The target is a DUF4224 domain-containing protein from Betaproteobacteria. Its site is a largely helical surface rich in hydrophobic side chains, and the binder is a 125-residue nanobody.

Target sequence: MSEFLSREDVVILTGRKRATAQITALRSMGVPYLVNAAGNPVVPVAVITGIFRQPEKISHSGWQSAKVQHG

Starting nanobody: QVQLQESGGGLVQAGGSLRLSCAASGHTSSRYVTGWFRQAPGKEREFVGAILLSRGITSYADSVKDRFTISRDNAKNTVYLEMNNLKPEDTAVYYCAAKDPGSPLTLREGAFAYWGQGTQVTVSS

Predicted starting complex, target first:
């Protein structure tokens, strides 16, 4: 798998096609990004998939970290 | 501009299984994360699980981990919630939700812009 989101993935993530608009959106979303030599944003896949693999930021009073052993 | 419609809810005995569907229409190419939430009477809505549509990566609330499975059929713009070994405490209205482009990168319910109307799941003992 690619270590970075494809160009299409960045369009889907930000809703923007132009690099400057994509960068603006990524900043307001709080998404870390790199800028390549052509001026385009590049987003590591791990930034996106990390919210799925390490739910500590998702875990709070509304849906608990209660382990499978409870249920 | 995405419309979501849940289906597949109903009455099922404890220990049973049920599959919910979340069909998307409209600007479906802008979807990237679909989440499932549920709300029991008198309780706050709680996260059940979510899927990253492009890669199929899932996350689940601890209370349903190993019993529920989320999958997708991108050709049909549909996400599924397979619920196994159902318990009376799983009784709730189940909602699917989708993030809009540019929304905060989190799975909290406030980060989801589009919501279905919900489908009732009732688990009898």

All structures and binding outcomes here are computed rather than measured. Numbering is sequential along each chain and follows no antibody scheme.

At the outset, binder Val33, Ala50, Leu52, Ile57, Ser59 and Leu107, drawn from all three complementarity-determining regions (CDRs), surround target Phe52. Binder Tyr32 lies against target Ile12 and Leu13, and binder Gly102 shares a main-chain hydrogen bond with the latter. Each mutant is made from, and compared with, the best design so far, called the parent sequence.

## Mutant 1: positions 32 and 55

Predicted binding by the mutant with tyrosine 32 to arginine and arginine 55 to glycine trails that of the parent sequence. No reliable pose emerges. The edits remove a ring from target Ile12 and Leu13 and a side chain from target Val45, and either loss could be responsible.

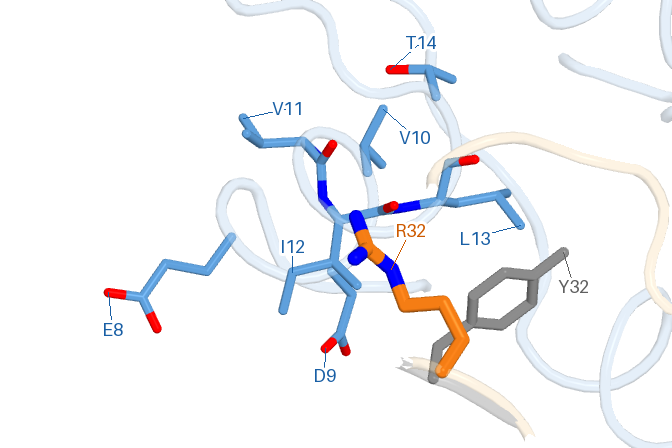
Tyrosine 32 (gray) to arginine (orange), overlaid on the parent pose beside target Ile12 and Leu13 (blue). Throughout, dashed lines are the polar contacts of just the one model drawn; the discussion ignores those that don't recur across predictions.

## Mutant 2: position 55

Following the edit of arginine 55 to tryptophan, the binder is expected to bind more tightly. The CDR2 arginine met only target Val45, whereas the indole also covers Leu5 and Asp9 and hydrogen-bonds to Asp9. The pose shifts, and binder Arg31 gains a salt bridge to target Glu8, so the benefit may not be wholly local. This becomes the parent sequence.

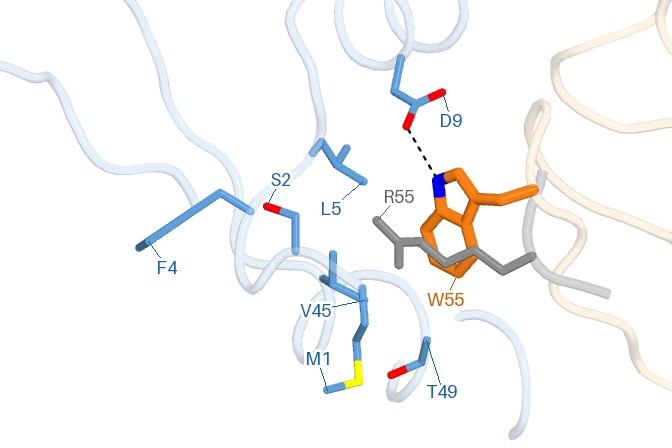
Arginine 55 to tryptophan, with target Leu5, Asp9 and Val45.

## Mutant 3: positions 52, 55, 58 and 105

Incorporating leucine 52 to aspartate, tryptophan 55 to phenylalanine, threonine 58 to glutamate and leucine 105 to phenylalanine sharply reduces predicted affinity. The binder cannot be placed with confidence. One plausible cause is the carboxylate replacing a leucine that lay against hydrophobic target Ile48 and Phe52.

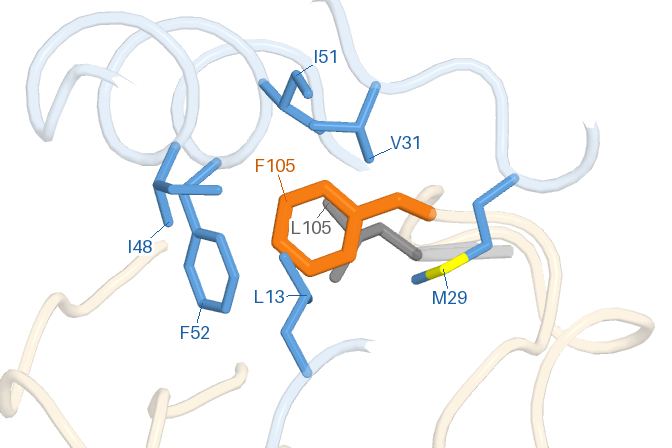
Leucine 105 to phenylalanine, with target Val31, Ile48 and Ile51.

## Mutant 4: positions 57, 58, 59 and 104

In simulations, the mutant with isoleucine 57 to asparagine, threonine 58 to asparagine, serine 59 to lysine and proline 104 to isoleucine is predicted to bind far less favorably. Its pose is uncertain. Binder Ile57 and Ser59 both flanked target Phe52, whose ring may suit an amide or a charge poorly.

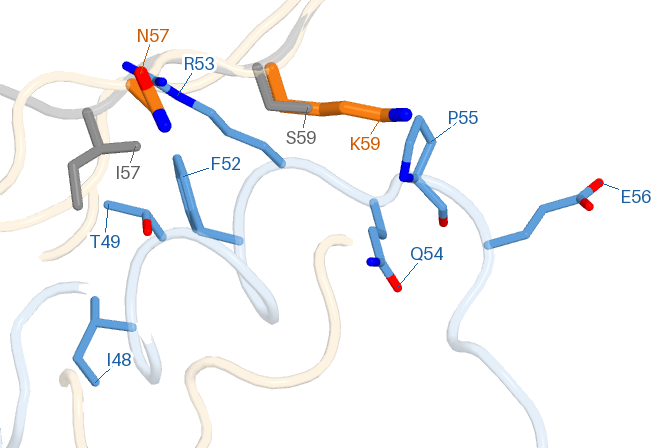
Isoleucine 57 to asparagine and serine 59 to lysine, overlaid on the parent pose near target Thr49 and Phe52.

## Mutant 5: positions 33 and 101

Carrying valine 33 to isoleucine and proline 101 to serine, the binder is predicted to attach less firmly. The valine touched target Phe52 and the proline target Gly15, but without a dependable new pose, contacts cannot explain the decline.

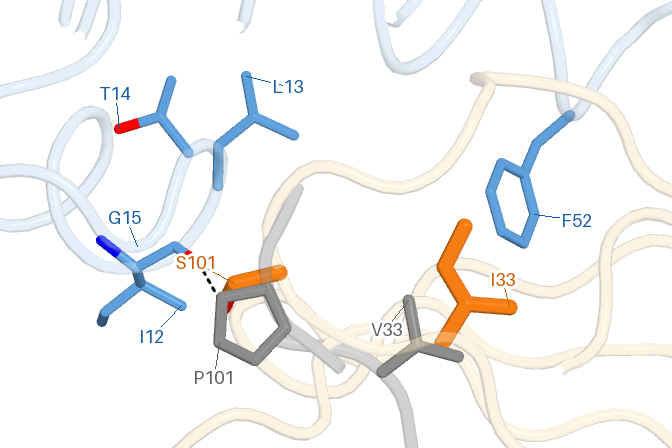
Proline 101 to serine and valine 33 to isoleucine, with target Gly15 and Phe52.

## Mutant 6: position 101

With proline 101 to serine alone, modelled binding falls short of the parent sequence's. Serine trades packing against target Gly15 for a hydrogen bond to the Ile12 backbone. Meanwhile, binder Arg31 loses target Glu8 and Ile12, and binder Tyr32 loses target Met29, which may outweigh the new bond.

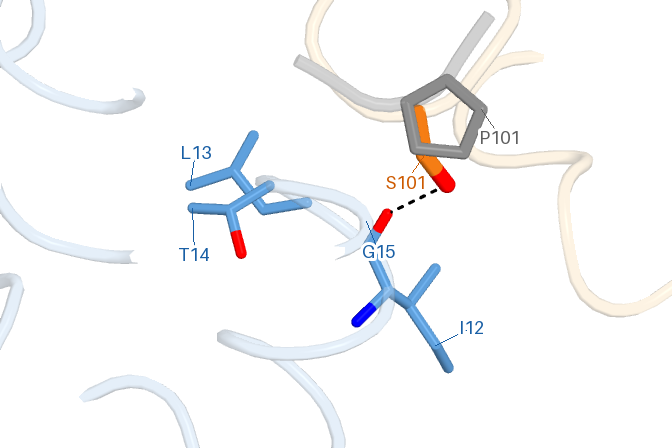
Proline 101 to serine, with target Ile12 through Gly15.

## Mutant 7: positions 53 and 102

After the edits of leucine 53 to serine and glycine 102 to tyrosine, the binder is expected to bind much less tightly. No convincing pose is found. Serine probably forfeits the leucine's packing against target Leu5, Asp9, Ile12 and Leu13, while tyrosine may crowd the main-chain bond to Leu13.

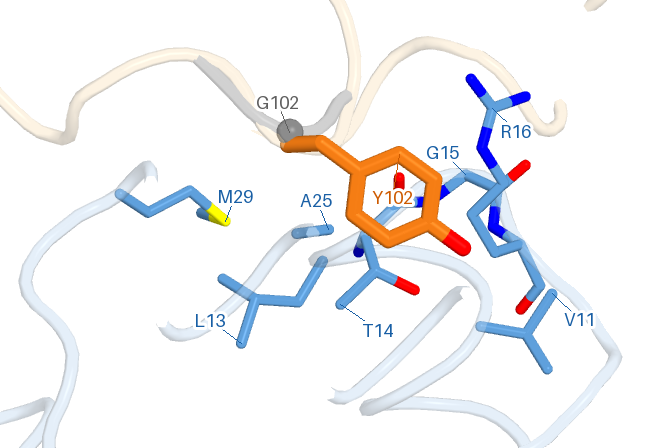
Glycine 102 to tyrosine, overlaid on the parent pose near target Leu13, Thr14 and Met29.

## Mutant 8: positions 31, 52, 54 and 102

In the modelled complex, the mutant with arginine 31 to tyrosine, leucine 52 to isoleucine, serine 54 to proline and glycine 102 to lysine is predicted to bind less favorably. Its placement is unresolved. The edits remove the groups that bonded to target Glu8 and Asp9, though no single edit can be blamed.

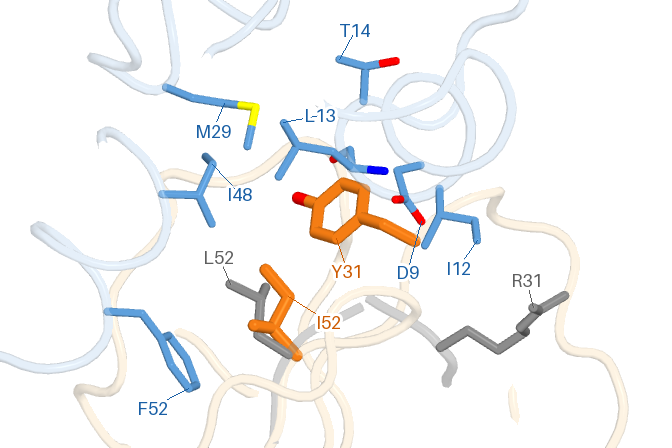
Arginine 31 to tyrosine and leucine 52 to isoleucine, overlaid on the parent pose near target Ile12, Ile48 and Phe52.

## Mutant 9: positions 52 and 101

Carrying leucine 52 to tyrosine and proline 101 to serine, the binder is predicted to attach more firmly. Tyrosine keeps the leucine's contacts with target Ile48 and Phe52, and serine again bonds to the target Ile12 backbone. Since serine alone was unfavorable, the gain points to tyrosine, whose ring probably fills this hydrophobic space better. Both edits are kept.

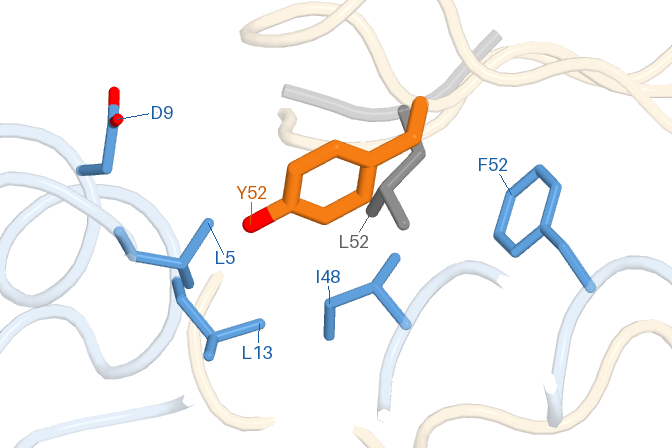
Leucine 52 to tyrosine, with target Leu5, Ile48 and Phe52.

## Mutant 10: position 55

Predicted binding by the tryptophan 55 to arginine mutant resembles that of the parent sequence, which is retained. Packing against target Glu3, Leu5 and Val45 gives way to a salt bridge with Asp9 and a hydrogen bond to the Ser2 backbone. The starting arginine made neither bond, which may explain why arginine only now matches tryptophan.

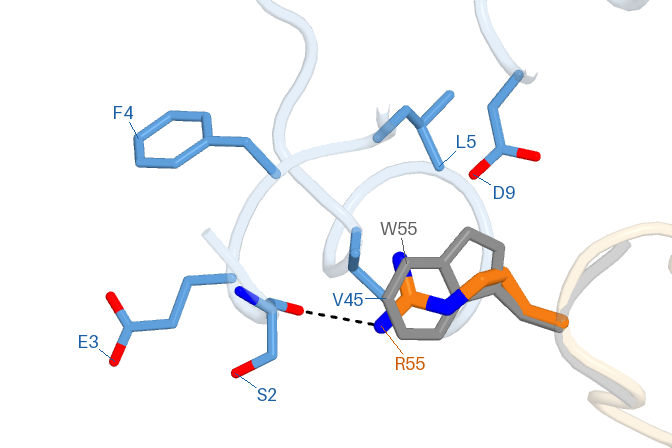
Tryptophan 55 to arginine, with target Ser2, Leu5 and Asp9.

## Mutant 11: positions 31, 33, 55 and 110

Incorporating arginine 31 to isoleucine, valine 33 to isoleucine, tryptophan 55 to arginine and glycine 110 to serine boosts predicted affinity. Binder Arg55 again pairs with target Asp9, while position 31 still only grazes target Ile12 and position 110 makes no lasting contact. The larger binder Ile33 may fit target Phe52 more snugly, but its effect is not isolated. All four edits carry forward.

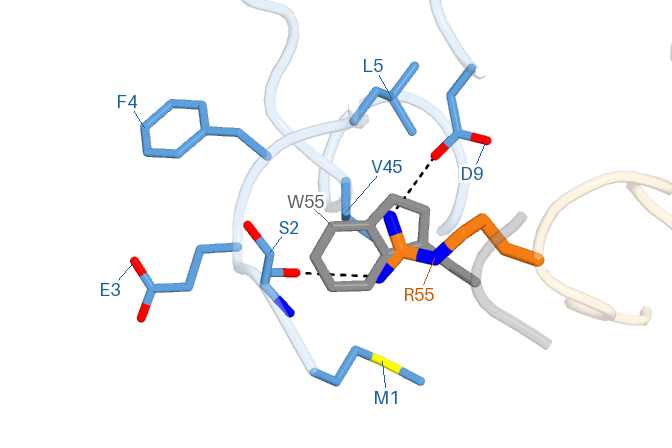
Tryptophan 55 to arginine, with target Ser2, Asp9 and Val45.

## Mutant 12: positions 31, 32, 54 and 106

In simulations, the mutant with isoleucine 31 to leucine, tyrosine 32 to phenylalanine, serine 54 to glycine and threonine 106 to lysine is computed to bind less favorably. Phenylalanine extends the ring's contacts from target Leu13 to Ile12 and Met29. However, glycine lacks the serine's hydrogen bond to target Asp9, and binder Leu105 loses its main-chain bond to target Met29. These losses may outweigh both the added packing and a new bond from binder Tyr52 to the target Asp9 backbone.

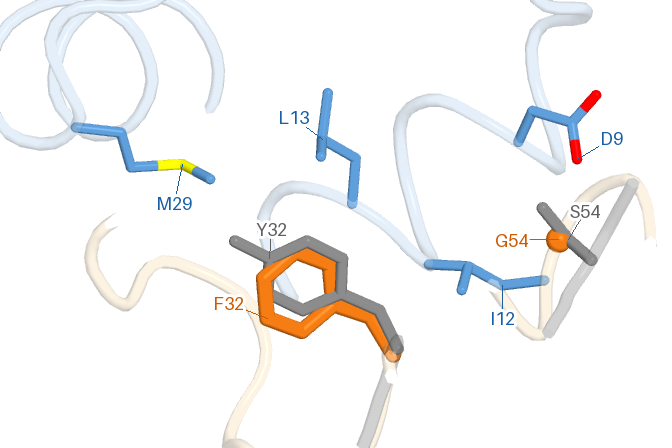
Tyrosine 32 to phenylalanine and serine 54 to glycine, with target Asp9, Ile12, Leu13 and Met29.

## Mutant 13: position 100

Carrying aspartate 100 to methionine, the binder is expected to attach with about equal firmness. Neither side chain engages the target consistently, which probably explains the indifference, although binder Leu107 gains contact with target Ile51. The parent sequence stands.

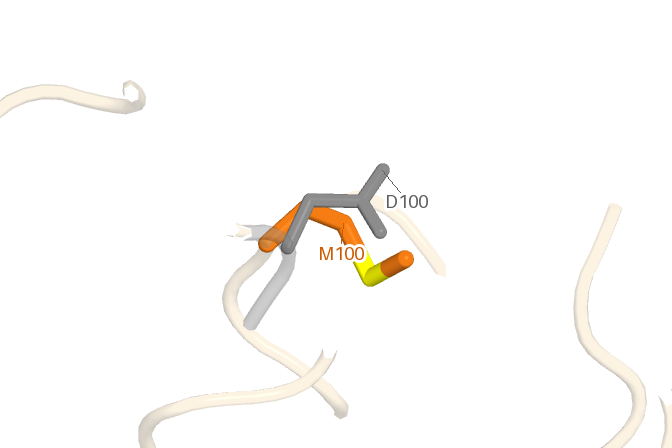
Aspartate 100 to methionine, with no target residue near enough to draw.

## Mutant 14: position 55

Computed binding by the arginine 55 to asparagine mutant lags far behind that of the parent sequence. No trustworthy pose results. Asparagine cannot form the salt bridge to target Asp9, and it presumably lacks both arginine's reach and tryptophan's compensating surface.

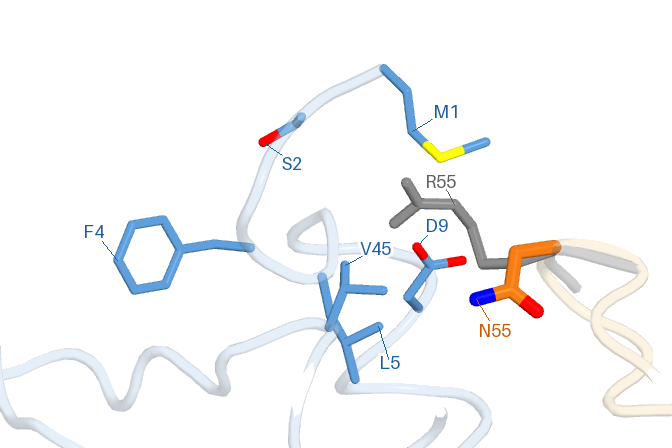
Arginine 55 to asparagine, overlaid on the parent pose near target Ser2 and Asp9.

## Mutant 15: positions 57 and 102

Following the edits of isoleucine 57 to glutamate and glycine 102 to proline, the binder is predicted to bind far less tightly. Its pose is undetermined, and either edit could be at fault. Glutamate brings charge to the patch of target Ile48, Thr49 and Phe52, while proline restricts a backbone that bonded to target Leu13.

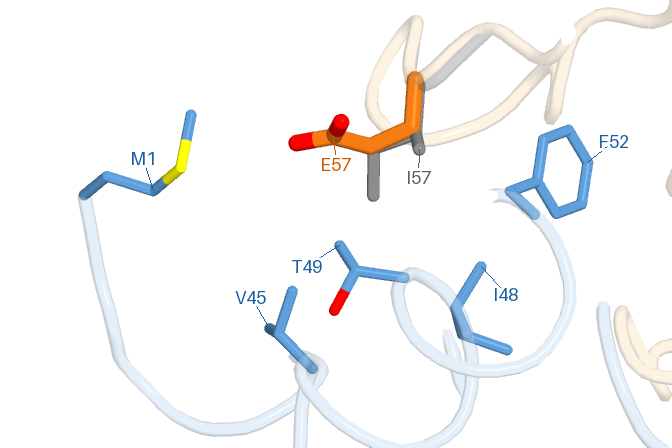
Isoleucine 57 to glutamate, overlaid on the parent pose near target Ile48, Thr49 and Phe52.

## Mutant 16: position 107

Incorporating leucine 107 to phenylalanine raises predicted affinity. This CDR3 ring keeps the leucine's contacts with target Phe52 and Pro55 and adds target Ile58 and Ser59, while binder Thr106 gains a hydrogen bond to the target Ile58 backbone. The wider interface apparently outweighs losses elsewhere, including the bond from binder Ser54 to target Asp9. The edit joins the parent sequence.

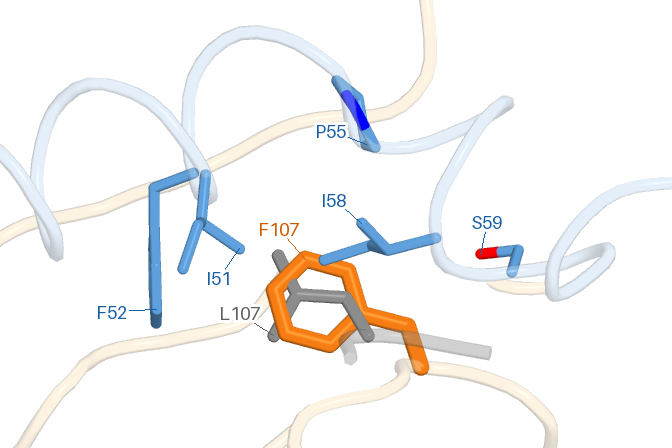
Leucine 107 to phenylalanine, with target Phe52, Pro55, Ile58 and Ser59.

## Mutant 17: positions 55 and 58

In simulations, the mutant with arginine 55 to threonine and threonine 58 to tryptophan is predicted to bind much less favorably. It yields no reliable pose. Losing the salt bridge to target Asp9 to a short side chain echoes the asparagine result, though bulk at binder position 58, which only brushed target Phe52, may contribute.

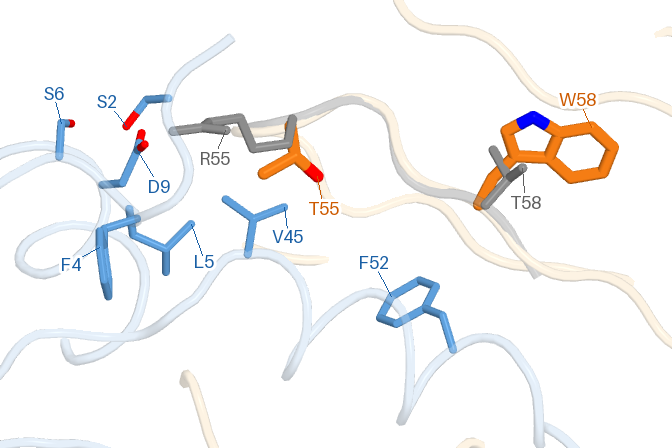
Arginine 55 to threonine and threonine 58 to tryptophan, overlaid on the parent pose near target Asp9 and Phe52.

## Mutant 18: position 52

Carrying tyrosine 52 to arginine, the binder is expected to attach far less firmly. The complex cannot be modelled confidently. The tyrosine sat among target Leu5, Ile48 and Phe52, nonpolar neighbors that probably cannot compensate for burying a charge.

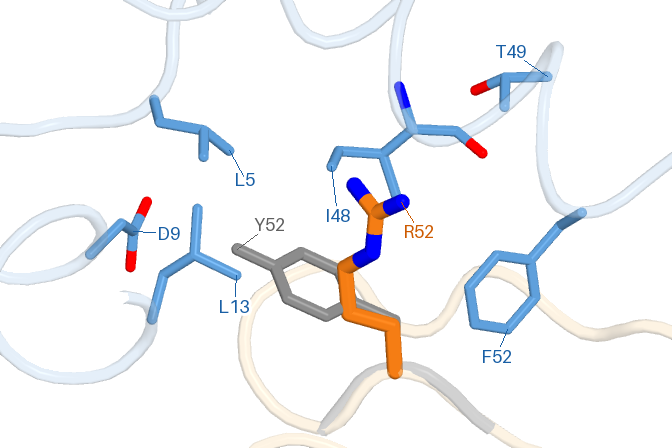
Tyrosine 52 to arginine, overlaid on the parent pose near target Leu5, Ile48 and Phe52.

## Mutant 19: position 32

Predicted binding by the tyrosine 32 to asparagine mutant falls far below that of the parent sequence. No clear pose emerges. The CDR1 ring covered target Ile12, Leu13 and Met29, a hydrophobic patch for which asparagine is probably too small and polar.

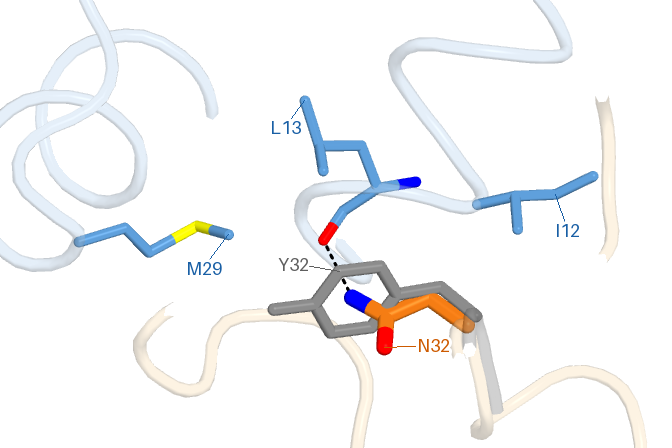
Tyrosine 32 to asparagine, with target Ile12, Leu13 and Met29.

## The resulting design

The best design is mutant 16, whose predicted binding is far better than that of the starting nanobody, with moderate confidence in the interface. It carries arginine 31 to isoleucine, valine 33 to isoleucine, leucine 52 to tyrosine, proline 101 to serine, leucine 107 to phenylalanine and glycine 110 to serine.

Final sequence: QVQLQESGGGLVQAGGSLRLSCAASGHTSSIYITGWFRQAPGKEREFVGAIYLSRGITSYADSVKDRFTISRDNAKNTVYLEMNNLKPEDTAVYYCAAKDSGSPLTFRESAFAYWGQGTQVTVSS

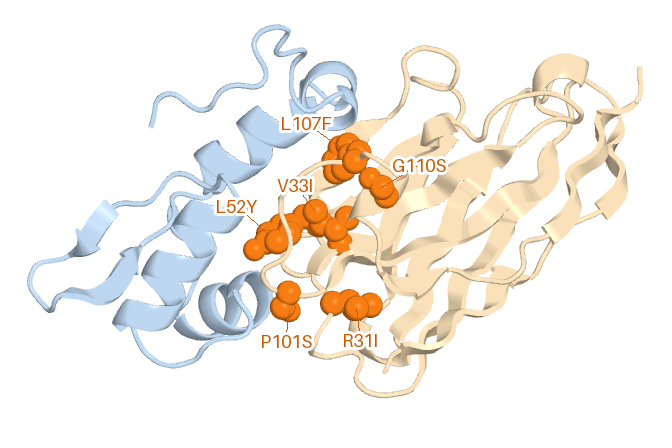
The final complex, with the target pale blue, the binder pale orange and side chains that differ from the start as orange spheres.

The predictions favor a hydrophobic enclosure for target Phe52, with aromatic rings at binder positions 52 and 107 and aliphatic side chains at 33 and 57. They also favor a ring at binder position 32, over target Ile12, Leu13 and Met29, and a long side chain at binder position 55, arginine or tryptophan, that bonds to target Asp9. Binder Gly102 and Leu105 supply main-chain bonds to target Leu13 and Met29. Every mutant replacing either fares worse, though always alongside other edits.

The predictions most clearly disfavor charge at binder position 52 and short polar residues at 32 or 55. Polar residues at binder position 57 also appear unfavorable, on the weaker evidence of combined edits.